Biochemist: The target is a bacterial 8-oxo-dGTP diphosphatase: MSLVEVAAALIRDERGRYLIAQRAAGAPHAGLWEFPGGKRHAGESLEECLRRELTEELGARFQVGERVDVVVWPETDPTIALSFYRCLHEDGAIEARAAQTVAWVEPARLGDYDFPPADRALIDRLRTAG

The starting design is a 73-residue minibinder: MSEDKRRRERAEIALKKYERQAEALEKEPDKEKARKILRLLAEMVNELPRILSDEVIERAFEVAAKLVKVIKQ

Structure prediction before any mutation:
Amino acid sequence: MSLVEVAAALIRDERGRYLIAQRAAGAPHAGLWEFPGGKRHAGESLEECLRRELTEELGARFQVGERVDVVVWPETDPTIALSFYRCLHEDGAIEARAAQTVAWVEPARLGDYDFPPADRALIDRLRTAG
Amino acid sequence: MSEDKRRRERAEIALKKYERQAEALEKEPDKEKARKILRLLAEMVNELPRILSDEVIERAFEVAAKLVKVIKQ
Repeated sequence: MSLVEVAAALIRDERGRYLIAQRAAGAPHAGLWEFPGGKRHAGESLEECLRRELTEELGARFQVGERVDVVVWPETDPTIALSFYRCLHEDGAIEARAAQTVAWVEPARLGDYDFPPADRALIDRLRTAG
Repeated sequence: MSEDKRRRERAEIALKKYERQAEALEKEPDKEKARKILRLLAEMVNELPRILSDEVIERAFEVAAKLVKVIKQ
């Protein structure tokens, strides 16, 4: 019915690699890779959404920084507005609590992973920007 | 005035237009027009994501939500 707002985290390590997660077997779109995050619930900000999702999915705490990219897919059903936030690891061991696995991936190698169509424009930008 | 500032100003003008159009469509629904405006709004946001302030992006999401509601009626 309404717009679906999604927040996703761009988490980089000291080597500049991005943390990505593979969707669990048996889940919708199993096997595809994504940046950690999820759908915003009524009554929460996108920052609050990310903190909640990152704790649930990774078990660690993150500082949510600035929104660095946005993608709106007007032709999908439901229509999706996806926001990407720079996030800094603050505390705790990062675990694959929801995903099948997680990986730290150099920007140049992001193209080796299968992402949903909604993420492809961002992937292209990240690969070329470093 | 910088090129980014000019782009932000043009986006603000377009967004105000889209806001007015979305309000009109809530009163007199037209699914085809709502889809067209949603596409234009998405193009604006997708081409300028690092230029637009959080406030502008949030307003754009509010407009998109109104248009989606019209499309789904």

Where do they meet?

Structural biologist: Binder helices 2 and 3 lie against the target's strands around V70 and V72 and the loop at P74. The target's charged E5, R67, E75 and D77 border this nonpolar patch. All structures and effects on binding here are computed, not measured.

Biochemist: Each step mutates the best binder so far, the incumbent. What happens with R50P and K72R?

Structural biologist: R50 sits near the like-charged target R125, while K72 forms a salt bridge with target D77. The pair is predicted to be harmless, but no better, so the starting design stays. P50 only grazes target V68 and R125, and R72 target M1 and D77. Neither original side chain seems essential here.

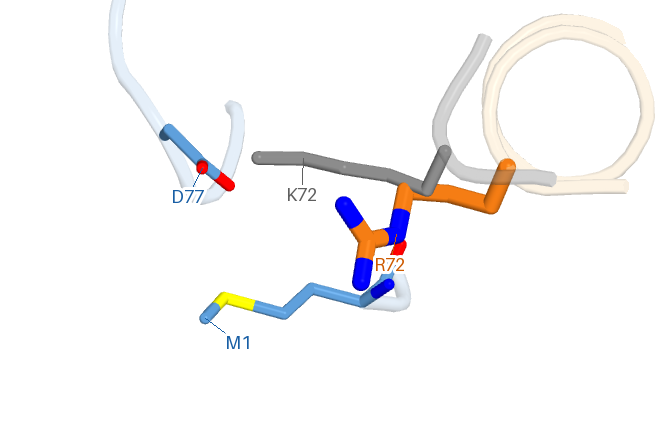
K72R beside target M1 and D77, with the old side chain gray, the new one orange and target residues blue. Each close-up shows one of several predicted models, with close polar atoms joined by dashes; the description keeps to bonds found in a majority of the models.

Biochemist: What about I57D and F61Q, in helix 3?

Structural biologist: I57 rests against target R67 and V70, and F61 against target E5, V70 and A81. The modelled interface deteriorates sharply, and the binder has no reliable placement. Polar groups probably cover V70 poorly, though I cannot separate the two mutations.

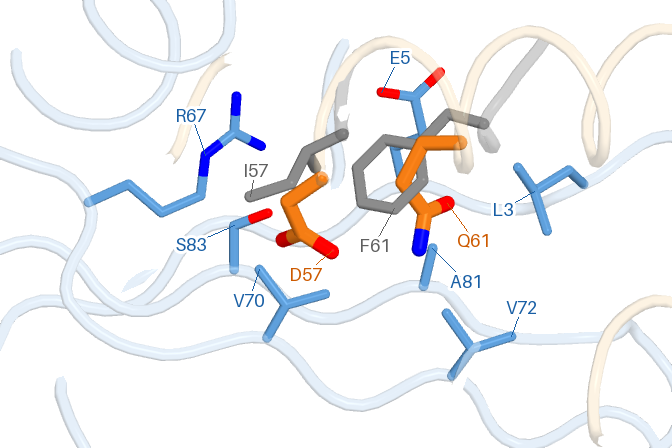
I57D and F61Q, laid onto the earlier design's pose, with target E5, R67, V70 and A81.

Biochemist: And L38Q with D54Q?

Structural biologist: L38, in helix 2, touches target P74, and D54, in helix 3, pairs with target R67. This variant underperforms in silico. Q38 still meets P74 and hydrogen-bonds to target T79, but Q54 offers R67 only a hydrogen bond. Binder E58 also loses its bridge to R67, and binder V68 its contact with T79. Weaker charge pairing may contribute.

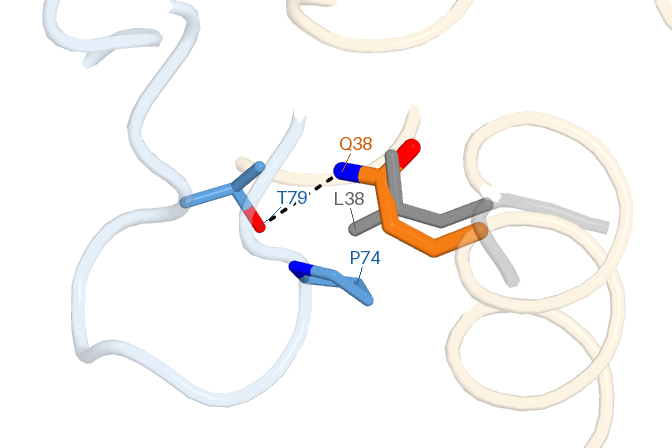
L38Q with target P74 and T79.

Biochemist: How do R39N and N46L fare?

Structural biologist: Both sit in helix 2, where R39 bridges to target E75 and N46 hydrogen-bonds to the backbone of target V72. Together they are predicted to be very harmful, leaving no dependable docking arrangement. Leucine's side chain cannot make that hydrogen bond and asparagine lacks the charge, so either loss could be responsible.

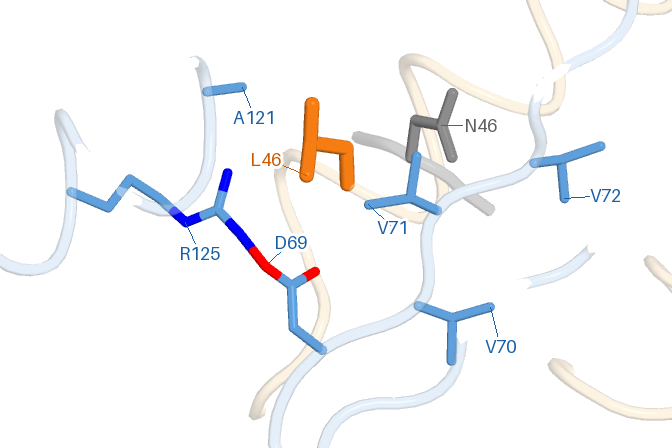
N46L near target V70, V71, V72 and R125.

Biochemist: What does N46F do alongside D54E?

Structural biologist: N46 has that bond to target V72, and D54 its bridge to target R67. The modelled interface deteriorates. F46 reaches target V71, A121 and R125, with a backbone hydrogen bond to R125, and E54 keeps the bridge. However, the V72 bond disappears, binder V45 leaves V72, and binder E58 loses R67. The new contacts apparently fail to compensate.

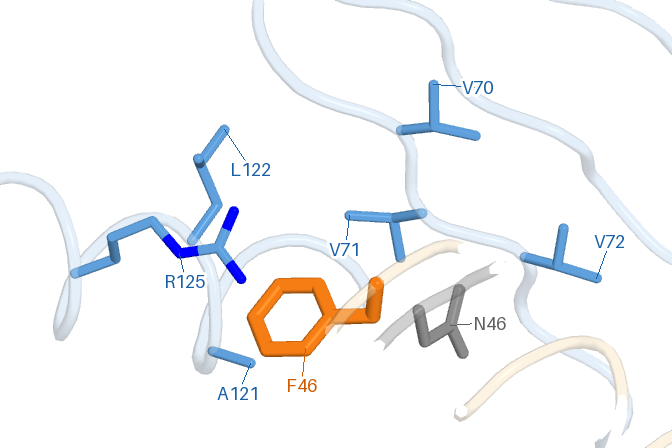
N46F among target V71, V72, A121 and R125.

Biochemist: And P49L alone?

Structural biologist: P49, at the end of helix 2, lies against target D69 and V70. Leucine underperforms badly in silico. No convincing complex emerges, suggesting too little room for it.

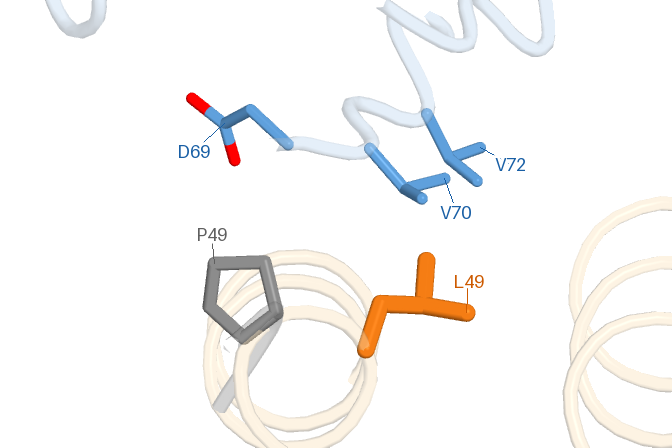
P49L with target D69, V70 and V72.

Biochemist: And P49A alone?

Structural biologist: Replacing the same proline against target D69 and V70 is now predicted to be helpful, and this becomes the incumbent. A49 touches V70, and neighbouring binder R50 gains a salt bridge with D69. A small residue may let this end of the helix settle more favorably.

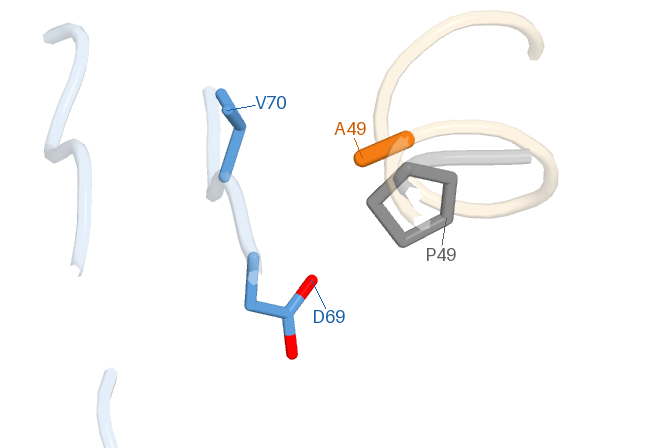
P49A with target D69 and V70.

Biochemist: What follows from R50E?

Structural biologist: R50, in the loop after helix 2, now bridges to target D69 while leaning on target R125. The charge reversal is predicted to be very harmful. E50 does form a salt bridge with R125, but gives up the one with D69. Placing a carboxylate near that aspartate may cost more than the new pair returns.

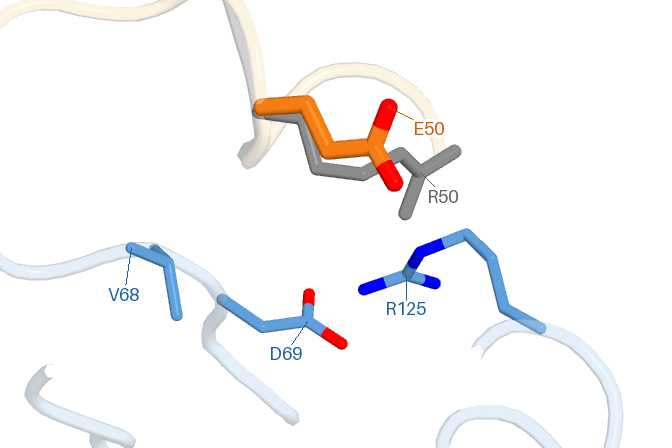
R50E beside target V68, D69 and R125.

Biochemist: How about A49F with K72V?

Structural biologist: A49 contacts target V70, while K72 touches target M1 and pairs with target D77. The modelled interface deteriorates severely, and the binder's position becomes uncertain. Crowding at 49 would agree with the leucine result, although K72V may contribute.

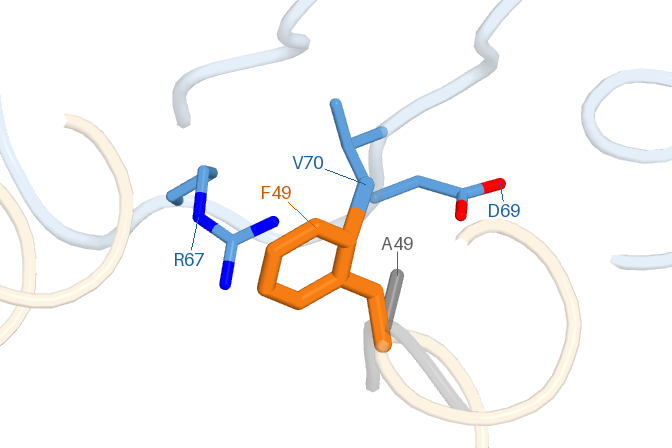
A49F near target R67, D69 and V70.

Biochemist: What about L38F and A65R?

Structural biologist: L38 rests on target P74, and A65, in helix 3, just brushes target L3. The pair underperforms in silico. F38 spreads over target V72, P74 and T79, while R65 bridges to target E5 but approaches target R40. Binder N46 and F61 lose contact with target V71 and L3, respectively. Repulsion or shifted packing could outweigh the gains.

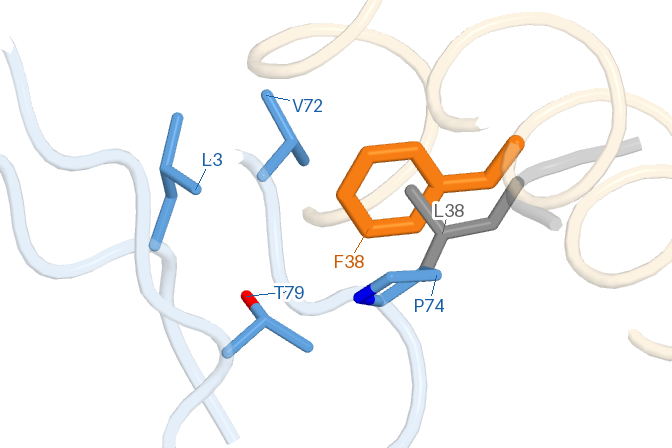
L38F with target L3, V72, P74 and T79.

Biochemist: And A42V?

Structural biologist: A42, in helix 2, nestles against target V72 and P74. Valine is predicted to be very harmful, with no trustworthy placement of the binder. The helix probably lies too close to the target for a branched side chain.

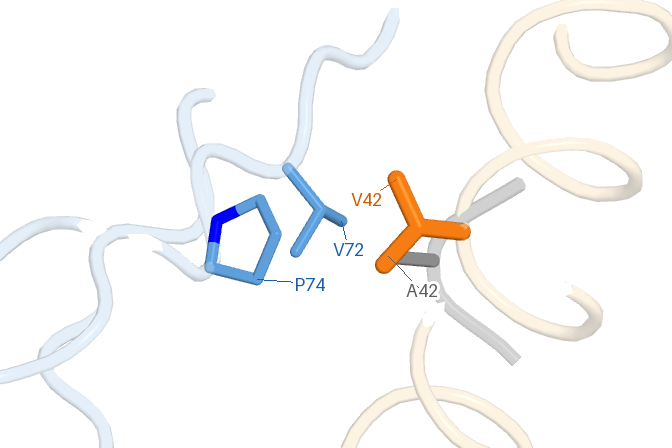
A42V against target V72 and P74.

Biochemist: What do F61I and A65G do?

Structural biologist: F61 covers target L3, E5, V70 and A81, and A65 skims L3. This step is predicted to be harmless, and the incumbent stays. I61 retains E5 and A81, and G65 still skims L3, though binder D54 loses its bridge to target R67. The aromatic ring appears dispensable.

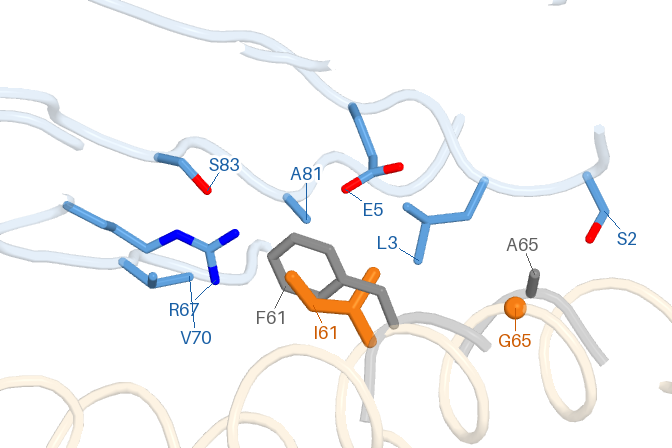
F61I and A65G with target L3, E5, V70 and A81.

Biochemist: And the binder's V68A with K72S?

Structural biologist: Binder V68 touches target S2 and T79, and K72 meets target M1 and D77. The modelled interface holds about level, so neither is kept. A68 retains S2, and S72 hydrogen-bonds to the backbone of M1. The bridges to target D77 and D69 both go, suggesting that neither is indispensable.

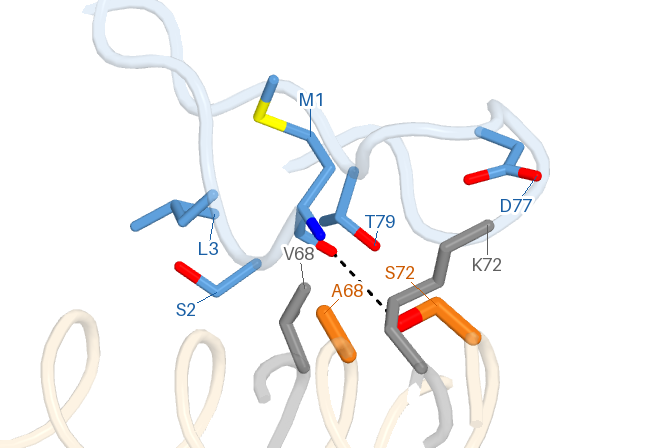
V68A and K72S near target M1, S2, D77 and T79.

Biochemist: How do R50Q and E58D compare?

Structural biologist: R50 contacts target D69 and R125, while E58 bridges to target R67 near the like-charged target E5. They match the incumbent in silico without replacing it. Q50 hydrogen-bonds to D69 and the backbone of target V68, still touching R125, and D58 keeps the bridge. A neutral hydrogen-bond donor thus seems acceptable at 50 where glutamate is not.

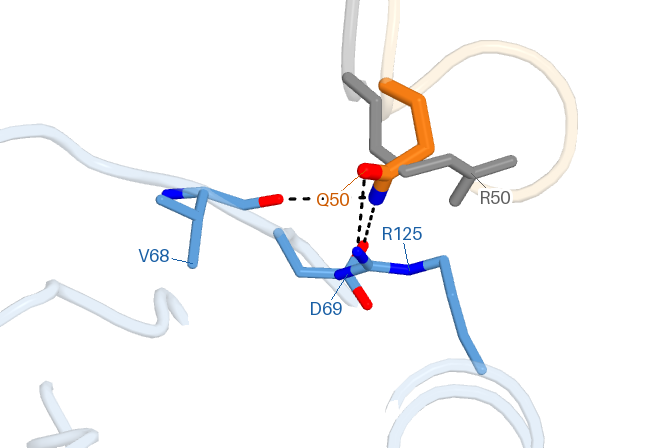
R50Q beside target V68, D69 and R125.

Biochemist: What about L38V?

Structural biologist: L38 lies on target P74. With valine, the modelled interface deteriorates greatly. V38 still touches P74, and binder V68 loses target T79. Shorter reach or poorer helix formation might matter, but the contacts do not explain so large a drop.

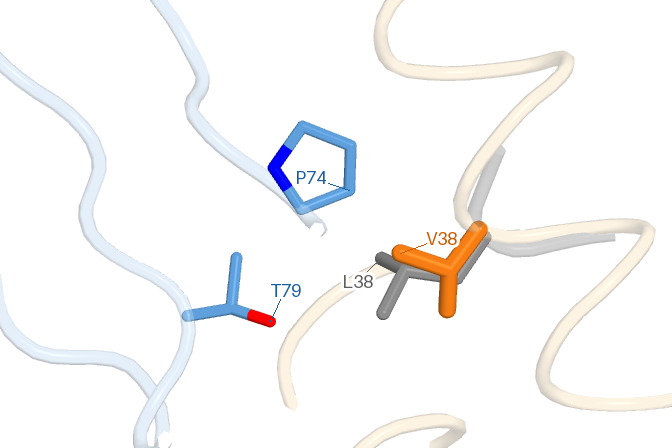
L38V with target P74 and T79.

Biochemist: And F61V together with V68A?

Structural biologist: F61 spans target L3, E5, V70 and A81, and binder V68 meets target S2 and T79. This variant outperforms the incumbent in silico and takes its place. V61 keeps E5 and A81, A68 keeps S2, and binder A65 and K72 gain packing against L3 and S2, respectively. Smaller side chains may seat helix 3 better, but the credit belongs to the pair.

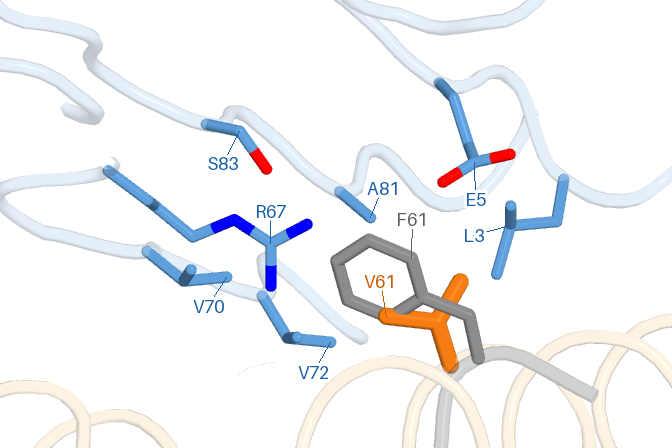
F61V with target L3, E5, V70 and A81.

Biochemist: What comes of A42Y and R50N?

Structural biologist: A42 sits against target V72 and P74, and R50 against target D69 and R125. The combination underperforms heavily in silico and cannot be placed with confidence. Tyrosine probably overfills a spot that rejects even valine, though R50N is not tested alone.

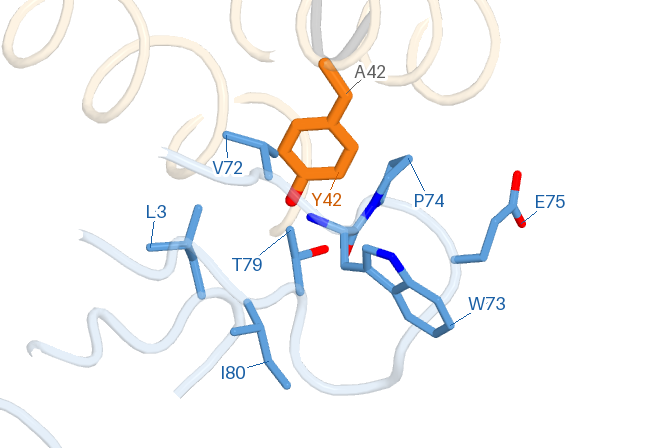
A42Y, laid onto the earlier design's pose, with target V72, W73, P74 and T79.

Biochemist: And E55D?

Structural biologist: E55, in helix 3, has no lasting contact with the target. The mutation is predicted to be harmless and is not carried forward. D55 has none either and keeps the charge, which plausibly explains the indifference.

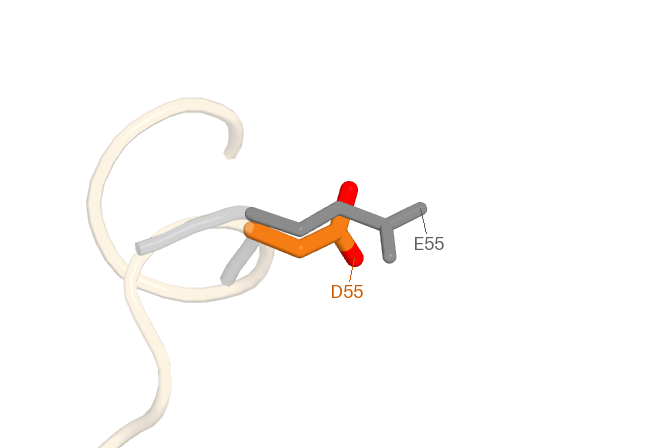
E55D, with no target residue close enough to be drawn.

Biochemist: What about L40Q with A65G?

Structural biologist: L40, in helix 2, makes no consistent target contact, while A65 now rests on target L3. The modelled interface improves, and both are kept. Q40 makes none either, and G65 only brushes target S2 and L3. Binder K72 gains a hydrogen bond to the backbone of target M1, while binder V45 loses target V70. The helices may shift subtly, but these contacts offer no clear explanation.

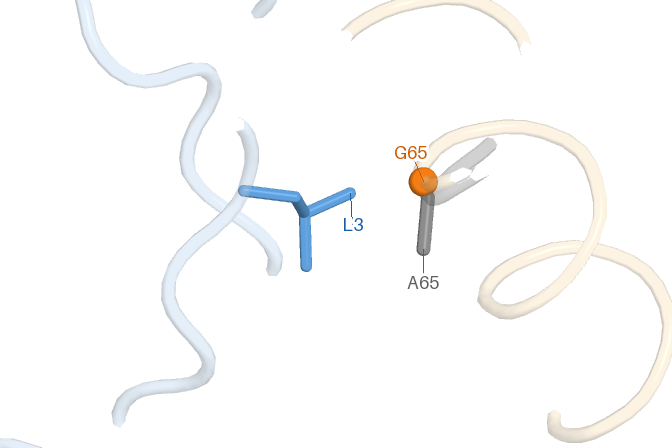
A65G beside target L3.

Biochemist: Which design comes out best overall?

Structural biologist: The one carrying L40Q, P49A, F61V, A65G and V68A, which far outperforms the start in silico and has a confidently predicted interface: MSEDKRRRERAEIALKKYERQAEALEKEPDKEKARKILRQLAEMVNELARILSDEVIERAVEVAGKLAKVIKQ

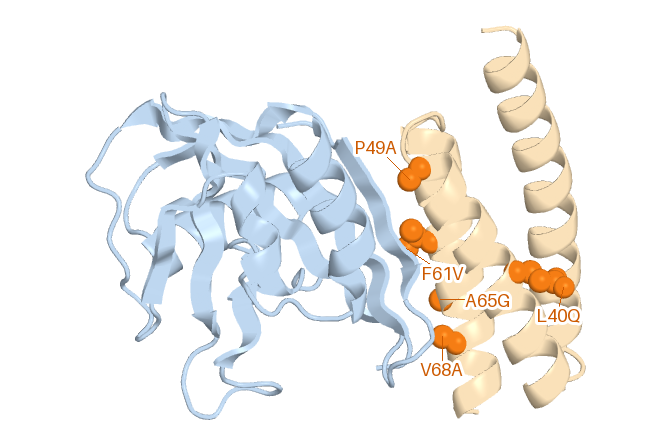
The whole final complex, with the target pale blue, the binder pale orange and side chains that differ from the start as orange spheres.

Biochemist: So what does this target want from a binder?

Structural biologist: The predictions favor a close, largely nonpolar fit along target V70, V72 and P74. The clearest evidence is for leucine at binder position 38 and alanine at 42 and 49, with binder V45 and I57 completing the patch. Along helix 3, they favor the smaller V61, G65 and A68, though each arrives in a paired step.

The favored design also keeps binder N46 bonded to the target backbone, and pairs binder R39, R50, D54 and K72 with target E75, D69, R67 and D77, respectively. Positions 50 and 72 appear to accept neutral polar residues too. The predictions argue against bulk at 42 or 49, valine at 38 and glutamate at 50. From paired mutations only, they also discourage polar residues at 57 and 61 together, and hydrophobic replacements for N46.